# Designing a nanobody against a DnaA N-terminal domain-containing protein

The target is a bacterial DnaA N-terminal domain-containing protein.

Target sequence: MSESITLNLPYDLADSEWAKVTAVYESMGDWVPGQAVACWFGPLDSSNFVAASVEPSGLLLEGNVDPLLFRGWVTKLCAKLTLALGREVYDAEV

Starting nanobody, numbered sequentially along its chain: EVQLVESGGGLVQPGGSLTLSCAASGFTSTKGFSAWYRQAPGKKRELVAGIYVTGRLSYADSVKGRFTISRDNAKNSVYLQMNSLRAEDTAVYYCAADEYDITTGRPYFYWGQGTLVTVSS

Modelled complex:
Amino acid sequence: MSESITLNLPYDLADSEWAKVTAVYESMGDWVPGQAVACWFGPLDSSNFVAASVEPSGLLLEGNVDPLLFRGWVTKLCAKLTLALGREVYDAEV
Amino acid sequence: EVQLVESGGGLVQPGGSLTLSCAASGFTSTKGFSAWYRQAPGKKRELVAGIYVTGRLSYADSVKGRFTISRDNAKNSVYLQMNSLRAEDTAVYYCAADEYDITTGRPYFYWGQGTLVTVSS
């Protein structure tokens, strides 16, 4: 089942802040290195994956994964980003 | 240098058609988010159409059924086919895309310079 959430991060973060975001991405479990997008659990087009992209409304996470796994994984991601960036990171629609 | 370059804008009569093109130079891939935005004078820039990393498409309600976004990853290009154009479609149209920089692992977001579309008799 496809899952989606947008986090409240601006698309124009400074390079030093993006470096912290990248470090968090790579620290999450099931990181898939060497892909053309940031992704976890499997590459794009696999039966299970989560991928990150940037849009003007925020940081978009999309995936084809179990909804409960996605919710738990996103909760962990938000906590790690909050700590790394020193700003509260959460679902932009809440 | 990484940049997005729009083309295809111009003057067209109501009911006419235009195809906008956006070439991504310096990108390693256009597999991320790609979109067309527009801004009319005195108004906020608004999403017109988007292609998401999953291949999901999105359209503004005002253009649904009239505009079609597409992407050619082999040419690193994004297109907007605009049919049945109306006066309210008059705006500067901007290509936008993110790119995941494979070298640094950092996501970057880019805007094009804009191309003017005028719908007037």

Every structure here is a prediction, and every binding outcome is inferred from those structures without any measurement.

## CDR3 at the target's loop and strand

Step 1. What happens when the starting nanobody receives p.Thr54Ser in CDR2 and p.Tyr100Ala in CDR3?

Prediction: The pair is predicted to be damaging. Binder Tyr100 lies against target loop residues Ala36, Val37 and Ala38, whereas alanine packs only against Val37, adding a backbone hydrogen bond to Ala36. Binder Ser54 still hydrogen-bonds to target Glu62 but leaves Phe49, and binder Arg56 loses its salt bridge to Glu62. Either smaller side chain could be responsible. The starting sequence remains the working design.

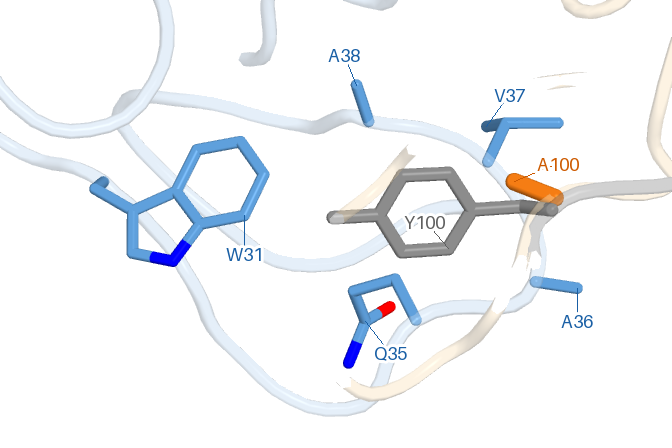
The p.Tyr100Ala site, with the old side chain gray, the new one orange, and target Trp31 and Gln35 to Ala38 blue. Throughout, dashed lines are the polar contacts of just the one model drawn; a bond that most other predictions lack is treated as absent in the text.

Step 2. How does the working design respond to p.Tyr100Trp and p.Gly105Thr, both in CDR3?

Prediction: These mutations are predicted to be advantageous, and both enter the working design. Binder Trp100 keeps the tyrosine's loop contacts and extends to target Tyr25 and Trp31. Binder Thr105 retains the backbone hydrogen bond that glycine makes to target Thr22. Elsewhere, binder Ile102 meets target Gln35, and the backbone of binder Val53 bonds to target Glu62. A larger ring reaching aromatic neighbours is a plausible explanation, although neither mutation is tested alone.

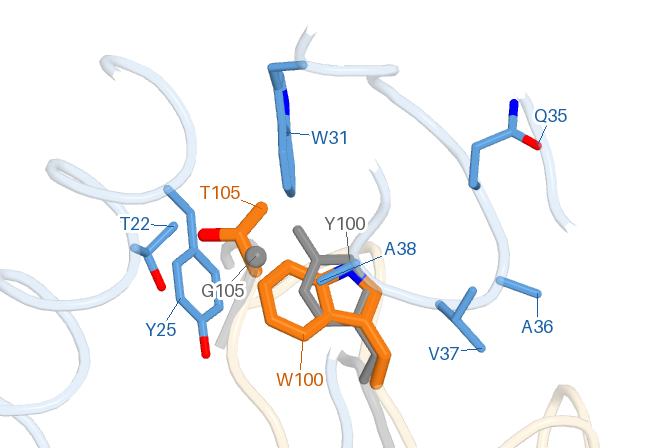
The mutations p.Tyr100Trp and p.Gly105Thr beside target Thr22, Tyr25, Trp31 and Gln35 to Ala38.

Step 3. What follows from p.Asp98Phe with p.Ile102Leu in CDR3?

Prediction: A damaging effect is predicted. Binder Phe98 rests on target Val54, Glu55 and Pro56, but its ring cannot replace the aspartate's hydrogen bond to the Val54 backbone. Binder residue 102 trades target Gln35 for Trp31, Ala36 and Ala38, while binder Val53 loses target Leu44 and Glu62. The new packing apparently fails to offset these losses.

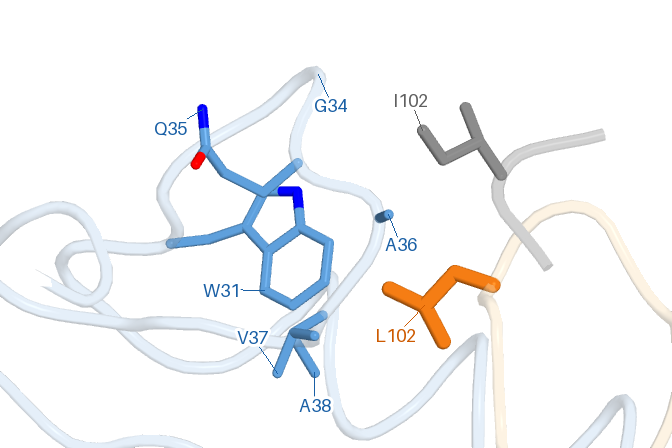
A view of p.Ile102Leu with target Trp31 and Gly34 to Ala38.

Step 4. How do p.Tyr52Leu in CDR2 and p.Asp98Trp in CDR3 fare?

Prediction: Together they are predicted to be severely damaging. Binder Leu52 keeps the tyrosine's partners, target Leu60 and Glu62. Binder Trp98 touches target Ser53 but gives up both packing and hydrogen bonding with Val54, and binder Val53 again loses target Leu44 and Glu62. Tryptophan may be too bulky beside this strand, though the leucine could share the blame.

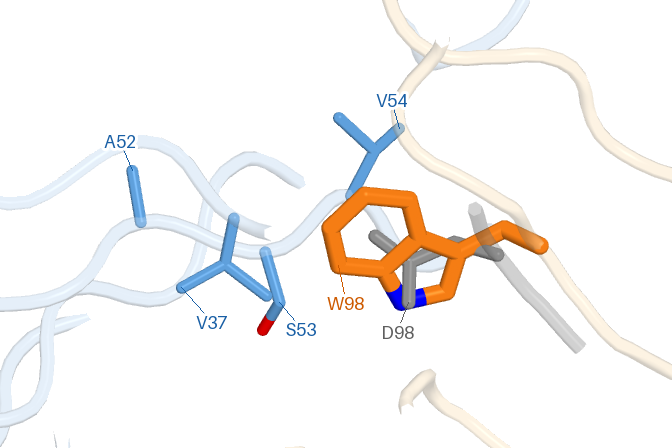
The p.Asp98Trp site next to target Val37, Ala52, Ser53 and Val54.

Step 5. What is the effect of p.Arg56Asn in CDR2 alongside p.Trp100Val in CDR3?

Prediction: This combination is predicted to be strongly damaging. Neutral Asn56 on the binder exchanges the salt bridge with target Glu62 for a hydrogen bond to Ser2. Binder Val100 reaches target Ala36 and Val37 but falls short of Tyr25, Trp31 and Ala38. Losing the charge pair and the aromatic packing probably both matter.

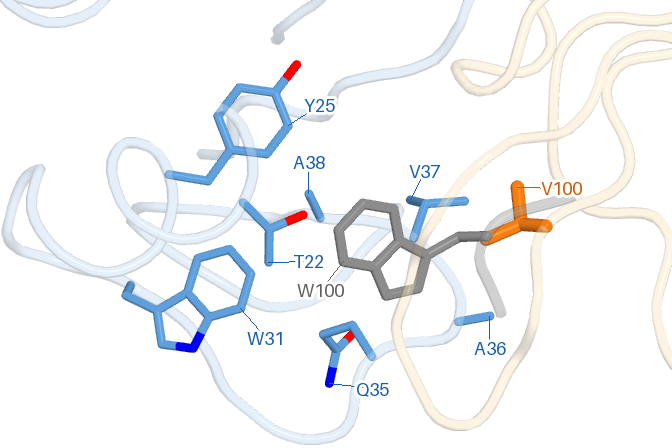
The mutation p.Trp100Val among target Thr22, Tyr25, Trp31 and Gln35 to Ala38.

## Around the target's Glu55 and Pro56

Step 6. What do p.Phe33Asn in CDR1 and p.Tyr52Met in CDR2 do?

Prediction: They are predicted to be highly damaging. In the working design, binder Phe33 lies against target Glu55, and binder Tyr52 against target Leu60 and Glu62. Removing both rings may leave these strands poorly covered, but the variant cannot be placed reliably on the target, so its contacts are unknown.

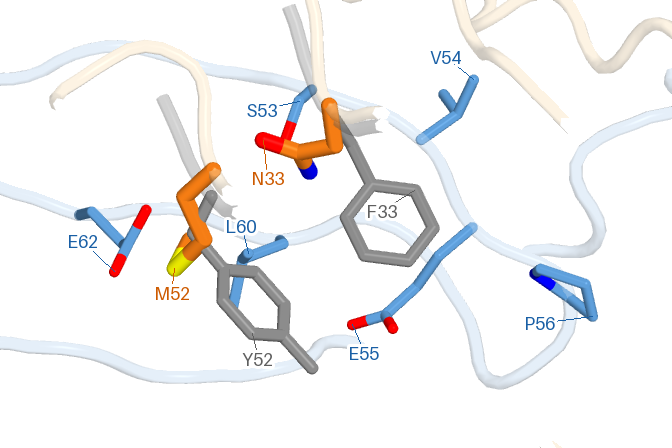
The p.Tyr52Met and p.Phe33Asn variant laid onto the earlier design's pose, near target Ser53 to Pro56, Leu60 and Glu62.

Step 7. Where does pairing p.Asp98Arg with p.Phe109Pro in CDR3 lead?

Prediction: A severely damaging result is expected. Binder Phe109 ordinarily covers target Tyr11, Val54, Glu55 and Pro56, while binder Asp98 bonds to the Val54 backbone. Proline removes the aromatic surface and constrains the loop, and arginine adds length and reverses the charge. Either could disrupt the fit, but no dependable model of the complex emerges to show how.

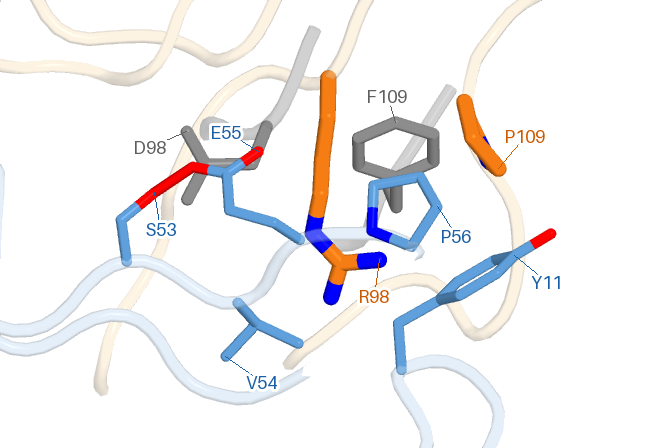
The p.Asp98Arg and p.Phe109Pro sites with target Tyr11 and Ser53 to Pro56.

Step 8. What comes of p.Phe33Tyr in CDR1 and p.Trp100Tyr in CDR3?

Prediction: The exchange is predicted to be damaging. Binder Tyr33 meets target Glu55 as phenylalanine does. Binder Tyr100 holds target Ala36 to Ala38 but loses Tyr25 and Trp31. This mirrors step 2 and suggests that the reach of tryptophan's double ring matters beyond simply being aromatic.

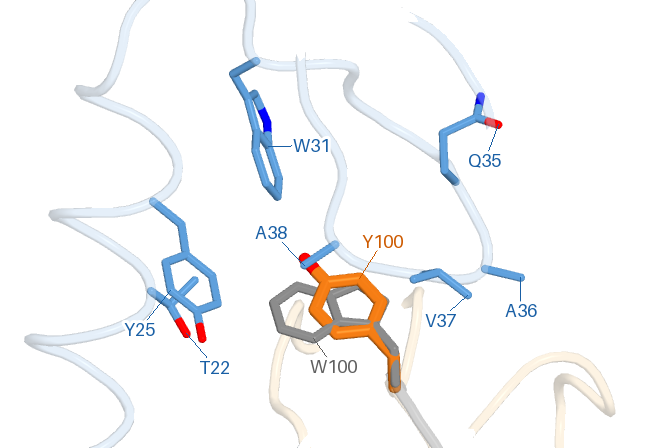
A view of p.Trp100Tyr with target Thr22, Tyr25, Trp31 and Gln35 to Ala38.

## Around the target's Gln35 and Glu62

Step 9. How does the working design take p.Gly32Val in CDR1 with p.Ile102His in CDR3?

Prediction: The pair is predicted to be tolerated, with essentially no change, and is not carried forward. Binder residue 32 only grazes the target in either form. Binder His102 replaces packing against target Gln35 with a hydrogen bond to its backbone and contact with Gly34. Gains and losses elsewhere may cancel: for example, binder Trp100 gains target Thr22 but loses Ala36, and binder Trp111 loses its hydrogen bond to target Tyr11.

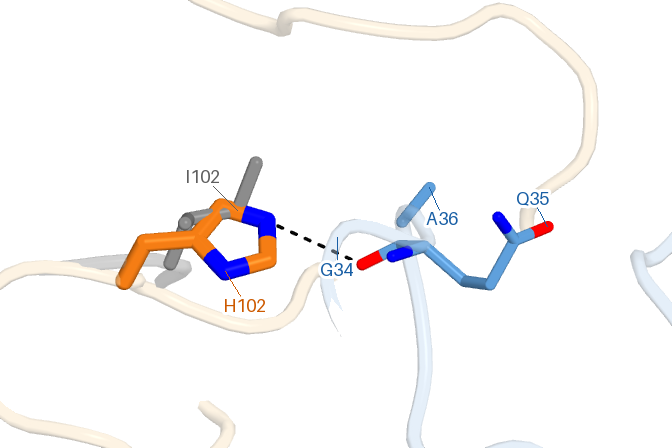
The mutation p.Ile102His beside target Gly34, Gln35 and Ala36.

Step 10. What results from p.Thr54Tyr in CDR2 plus p.Arg106Thr in CDR3?

Prediction: These changes are predicted to be strongly damaging. Binder Tyr54 spreads over target Ser2, Phe49, Gly63 and Asn64 and hydrogen-bonds to the target backbone, but abandons the threonine's bond to Glu62. Binder Thr106 stays against target Trp18 without the arginine's salt bridge to Asp15. Pairing with these acidic residues may be worth more than a wider footprint.

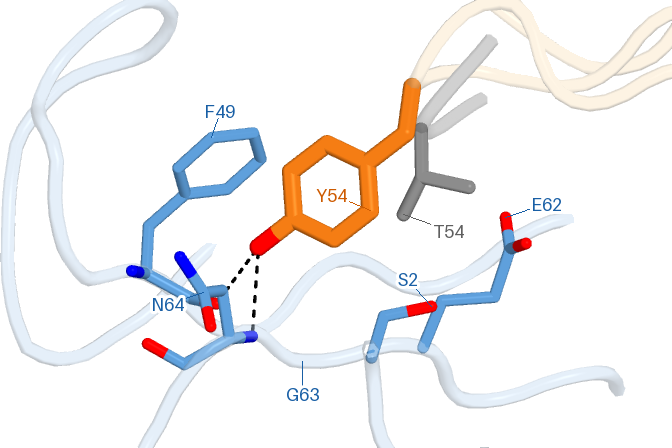
The p.Thr54Tyr site with target Ser2, Phe49 and Glu62 to Asn64.

Step 11. How do p.Arg56Lys in CDR2 and p.Ile102Val in CDR3 affect the design?

Prediction: Although conservative, the pair is predicted to be damaging. Binder Lys56 keeps a positive charge yet makes no salt bridge with target Glu62, merely brushing Ser4. The shorter binder Val102 hardly reaches target Gln35, and binder Asp98 loses its hydrogen bond to target Val54. Arginine's longer reach and forked tip may be what the salt bridge requires.

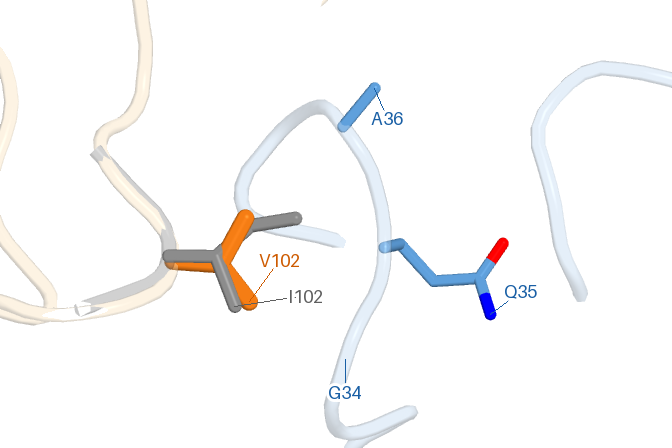
A view of p.Ile102Val near target Gly34, Gln35 and Ala36.

## The CDRs across the target's strands

Step 12. What happens with p.Trp100Tyr and p.Phe109Ile in CDR3?

Prediction: The modelled effect is damaging. Binder Ile109 keeps the phenylalanine's target partners, Tyr11 and Val54 to Pro56, but binder Tyr100 retains only target Val37. Binder Val53 also loses target Leu44 and Glu62. Reduced packing at position 100 is a likely contributor, as in step 8, though a cost from isoleucine cannot be excluded.

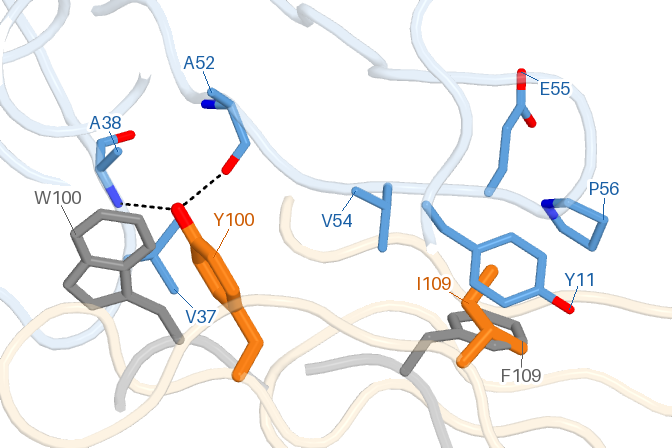
The mutations p.Trp100Tyr and p.Phe109Ile with target residues including Tyr11, Val37, Ala38 and Val54 to Pro56.

Step 13. What is the outcome of p.Arg56Lys in CDR2 with p.Asp98Ser in CDR3?

Prediction: This pairing is predicted to be damaging. Binder Lys56 again fails to bridge to target Glu62, and binder Ser98 only skims target Ser53 and Val54, without the aspartate's hydrogen bond. A new backbone bond from binder Thr54 to target Glu62 apparently does not compensate. The effects of the two mutations cannot be separated.

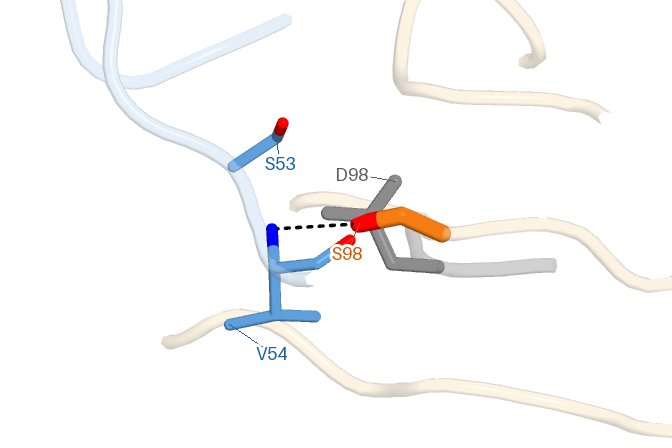
The p.Asp98Ser site beside target Ser53 and Val54.

Step 14. What do p.Gly32Ala in CDR1 and p.Asp98Asn in CDR3 bring?

Prediction: Jointly, they are predicted to be damaging. Binder Asn98 preserves the packing against target Ser53 and Val54 and the bond to the Val54 backbone. Binder Ala32, like glycine, makes only glancing contact. The contacts do not explain this result.

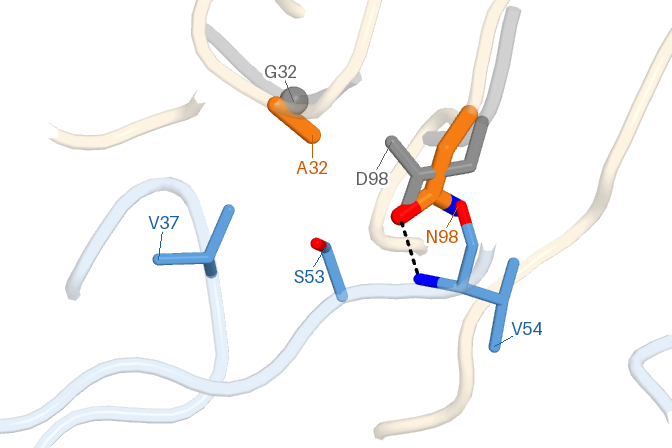
The mutations p.Asp98Asn and p.Gly32Ala near target Val37, Ser53 and Val54.

Step 15. How does p.Gly32Val in CDR1 fare with p.Leu57Ile in CDR2?

Prediction: The combination is predicted to be advantageous, and both mutations join the working design. Neither new side chain touches the target consistently. Binder Tyr52 and Val53 even lose contacts with target Glu62, and binder Asp98 leaves target Ser53. The contacts offer no explanation, although these branched side chains might influence the shape of the nanobody's own loops.

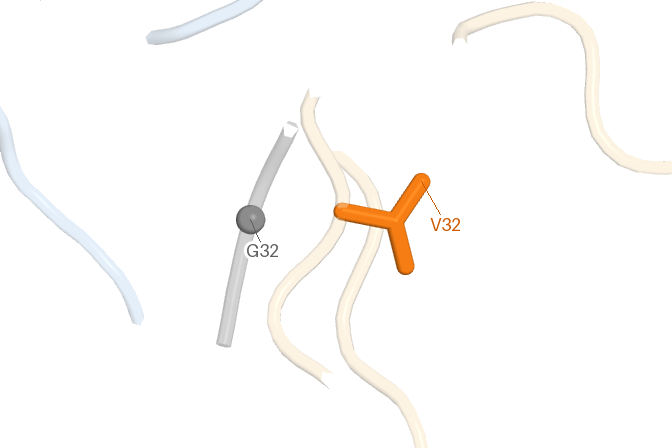
The p.Gly32Val site, with no target residue close enough to be drawn.

Step 16. What follows from p.Tyr52Arg in CDR2 with p.Asp98Ser in CDR3?

Prediction: An advantageous effect is predicted, and the working design takes both. Binder Arg52 keeps the tyrosine's contact with target Leu60, adds packing against Glu62 and forms a salt bridge with Glu55. Unlike in step 13, binder Ser98 preserves the hydrogen bond to the target's Val54 backbone. Binder Lys31 loses a salt bridge to target Asp45. A positive charge between acidic residues plausibly outweighs that loss, though serine may also contribute.

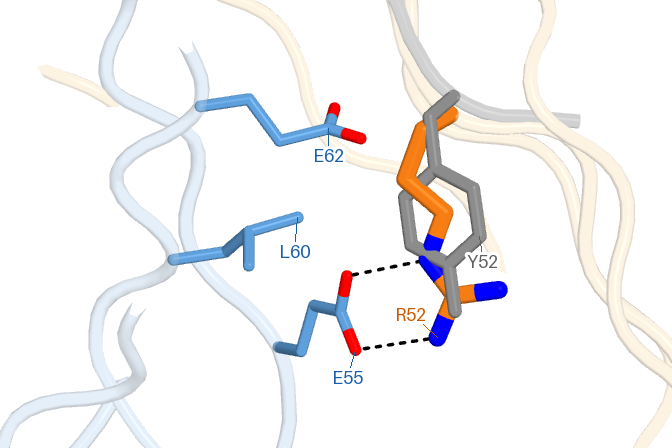
A view of p.Tyr52Arg with target Glu55, Leu60 and Glu62.

## The whole interface

The best design overall comes from step 16 and carries p.Gly32Val, p.Tyr52Arg, p.Leu57Ile, p.Asp98Ser, p.Tyr100Trp and p.Gly105Thr. It is predicted to be far better than the start, and its interface is modelled with confidence.

Final sequence: EVQLVESGGGLVQPGGSLTLSCAASGFTSTKVFSAWYRQAPGKKRELVAGIRVTGRISYADSVKGRFTISRDNAKNSVYLQMNSLRAEDTAVYYCAASEWDITTTRPYFYWGQGTLVTVSS

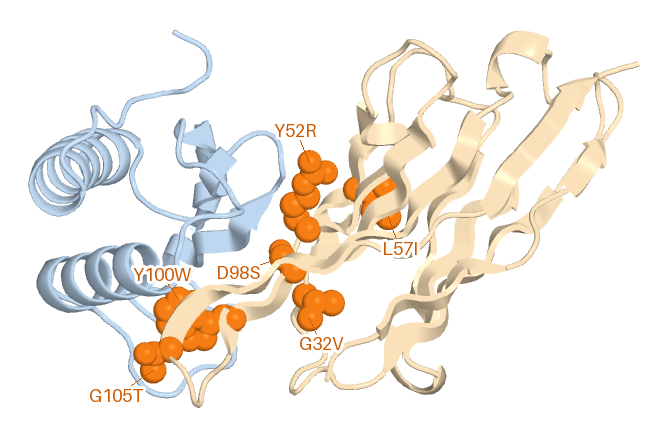
The final complex, with the target pale blue, the binder pale orange and side chains that differ from the start shown as orange spheres.

Because the mutations come in pairs, preferences at single positions remain inferences. The predictions favor tryptophan at binder position 100, reaching from the target's Ala36 to Ala38 loop across to Tyr25 and Trp31. They favor arginines at binder positions 52, 56 and 106, facing target Glu55, Glu62 and Asp15 respectively, with binder Thr54 also bonding to Glu62. Binder position 98 appears to suit a small polar side chain, aspartate or serine, that bonds to the target's Val54 backbone, although that bond alone guarantees nothing. Binder Phe33 and Phe109 supply aromatic packing along the same strand, while Val32 and Ile57 are favored together without steady target contact.

The predictions argue against shrinking binder residue 100, placing bulky side chains at 98, stripping the rings from 33 and 109, or giving up the arginine salt bridges, even by substituting lysine at 56.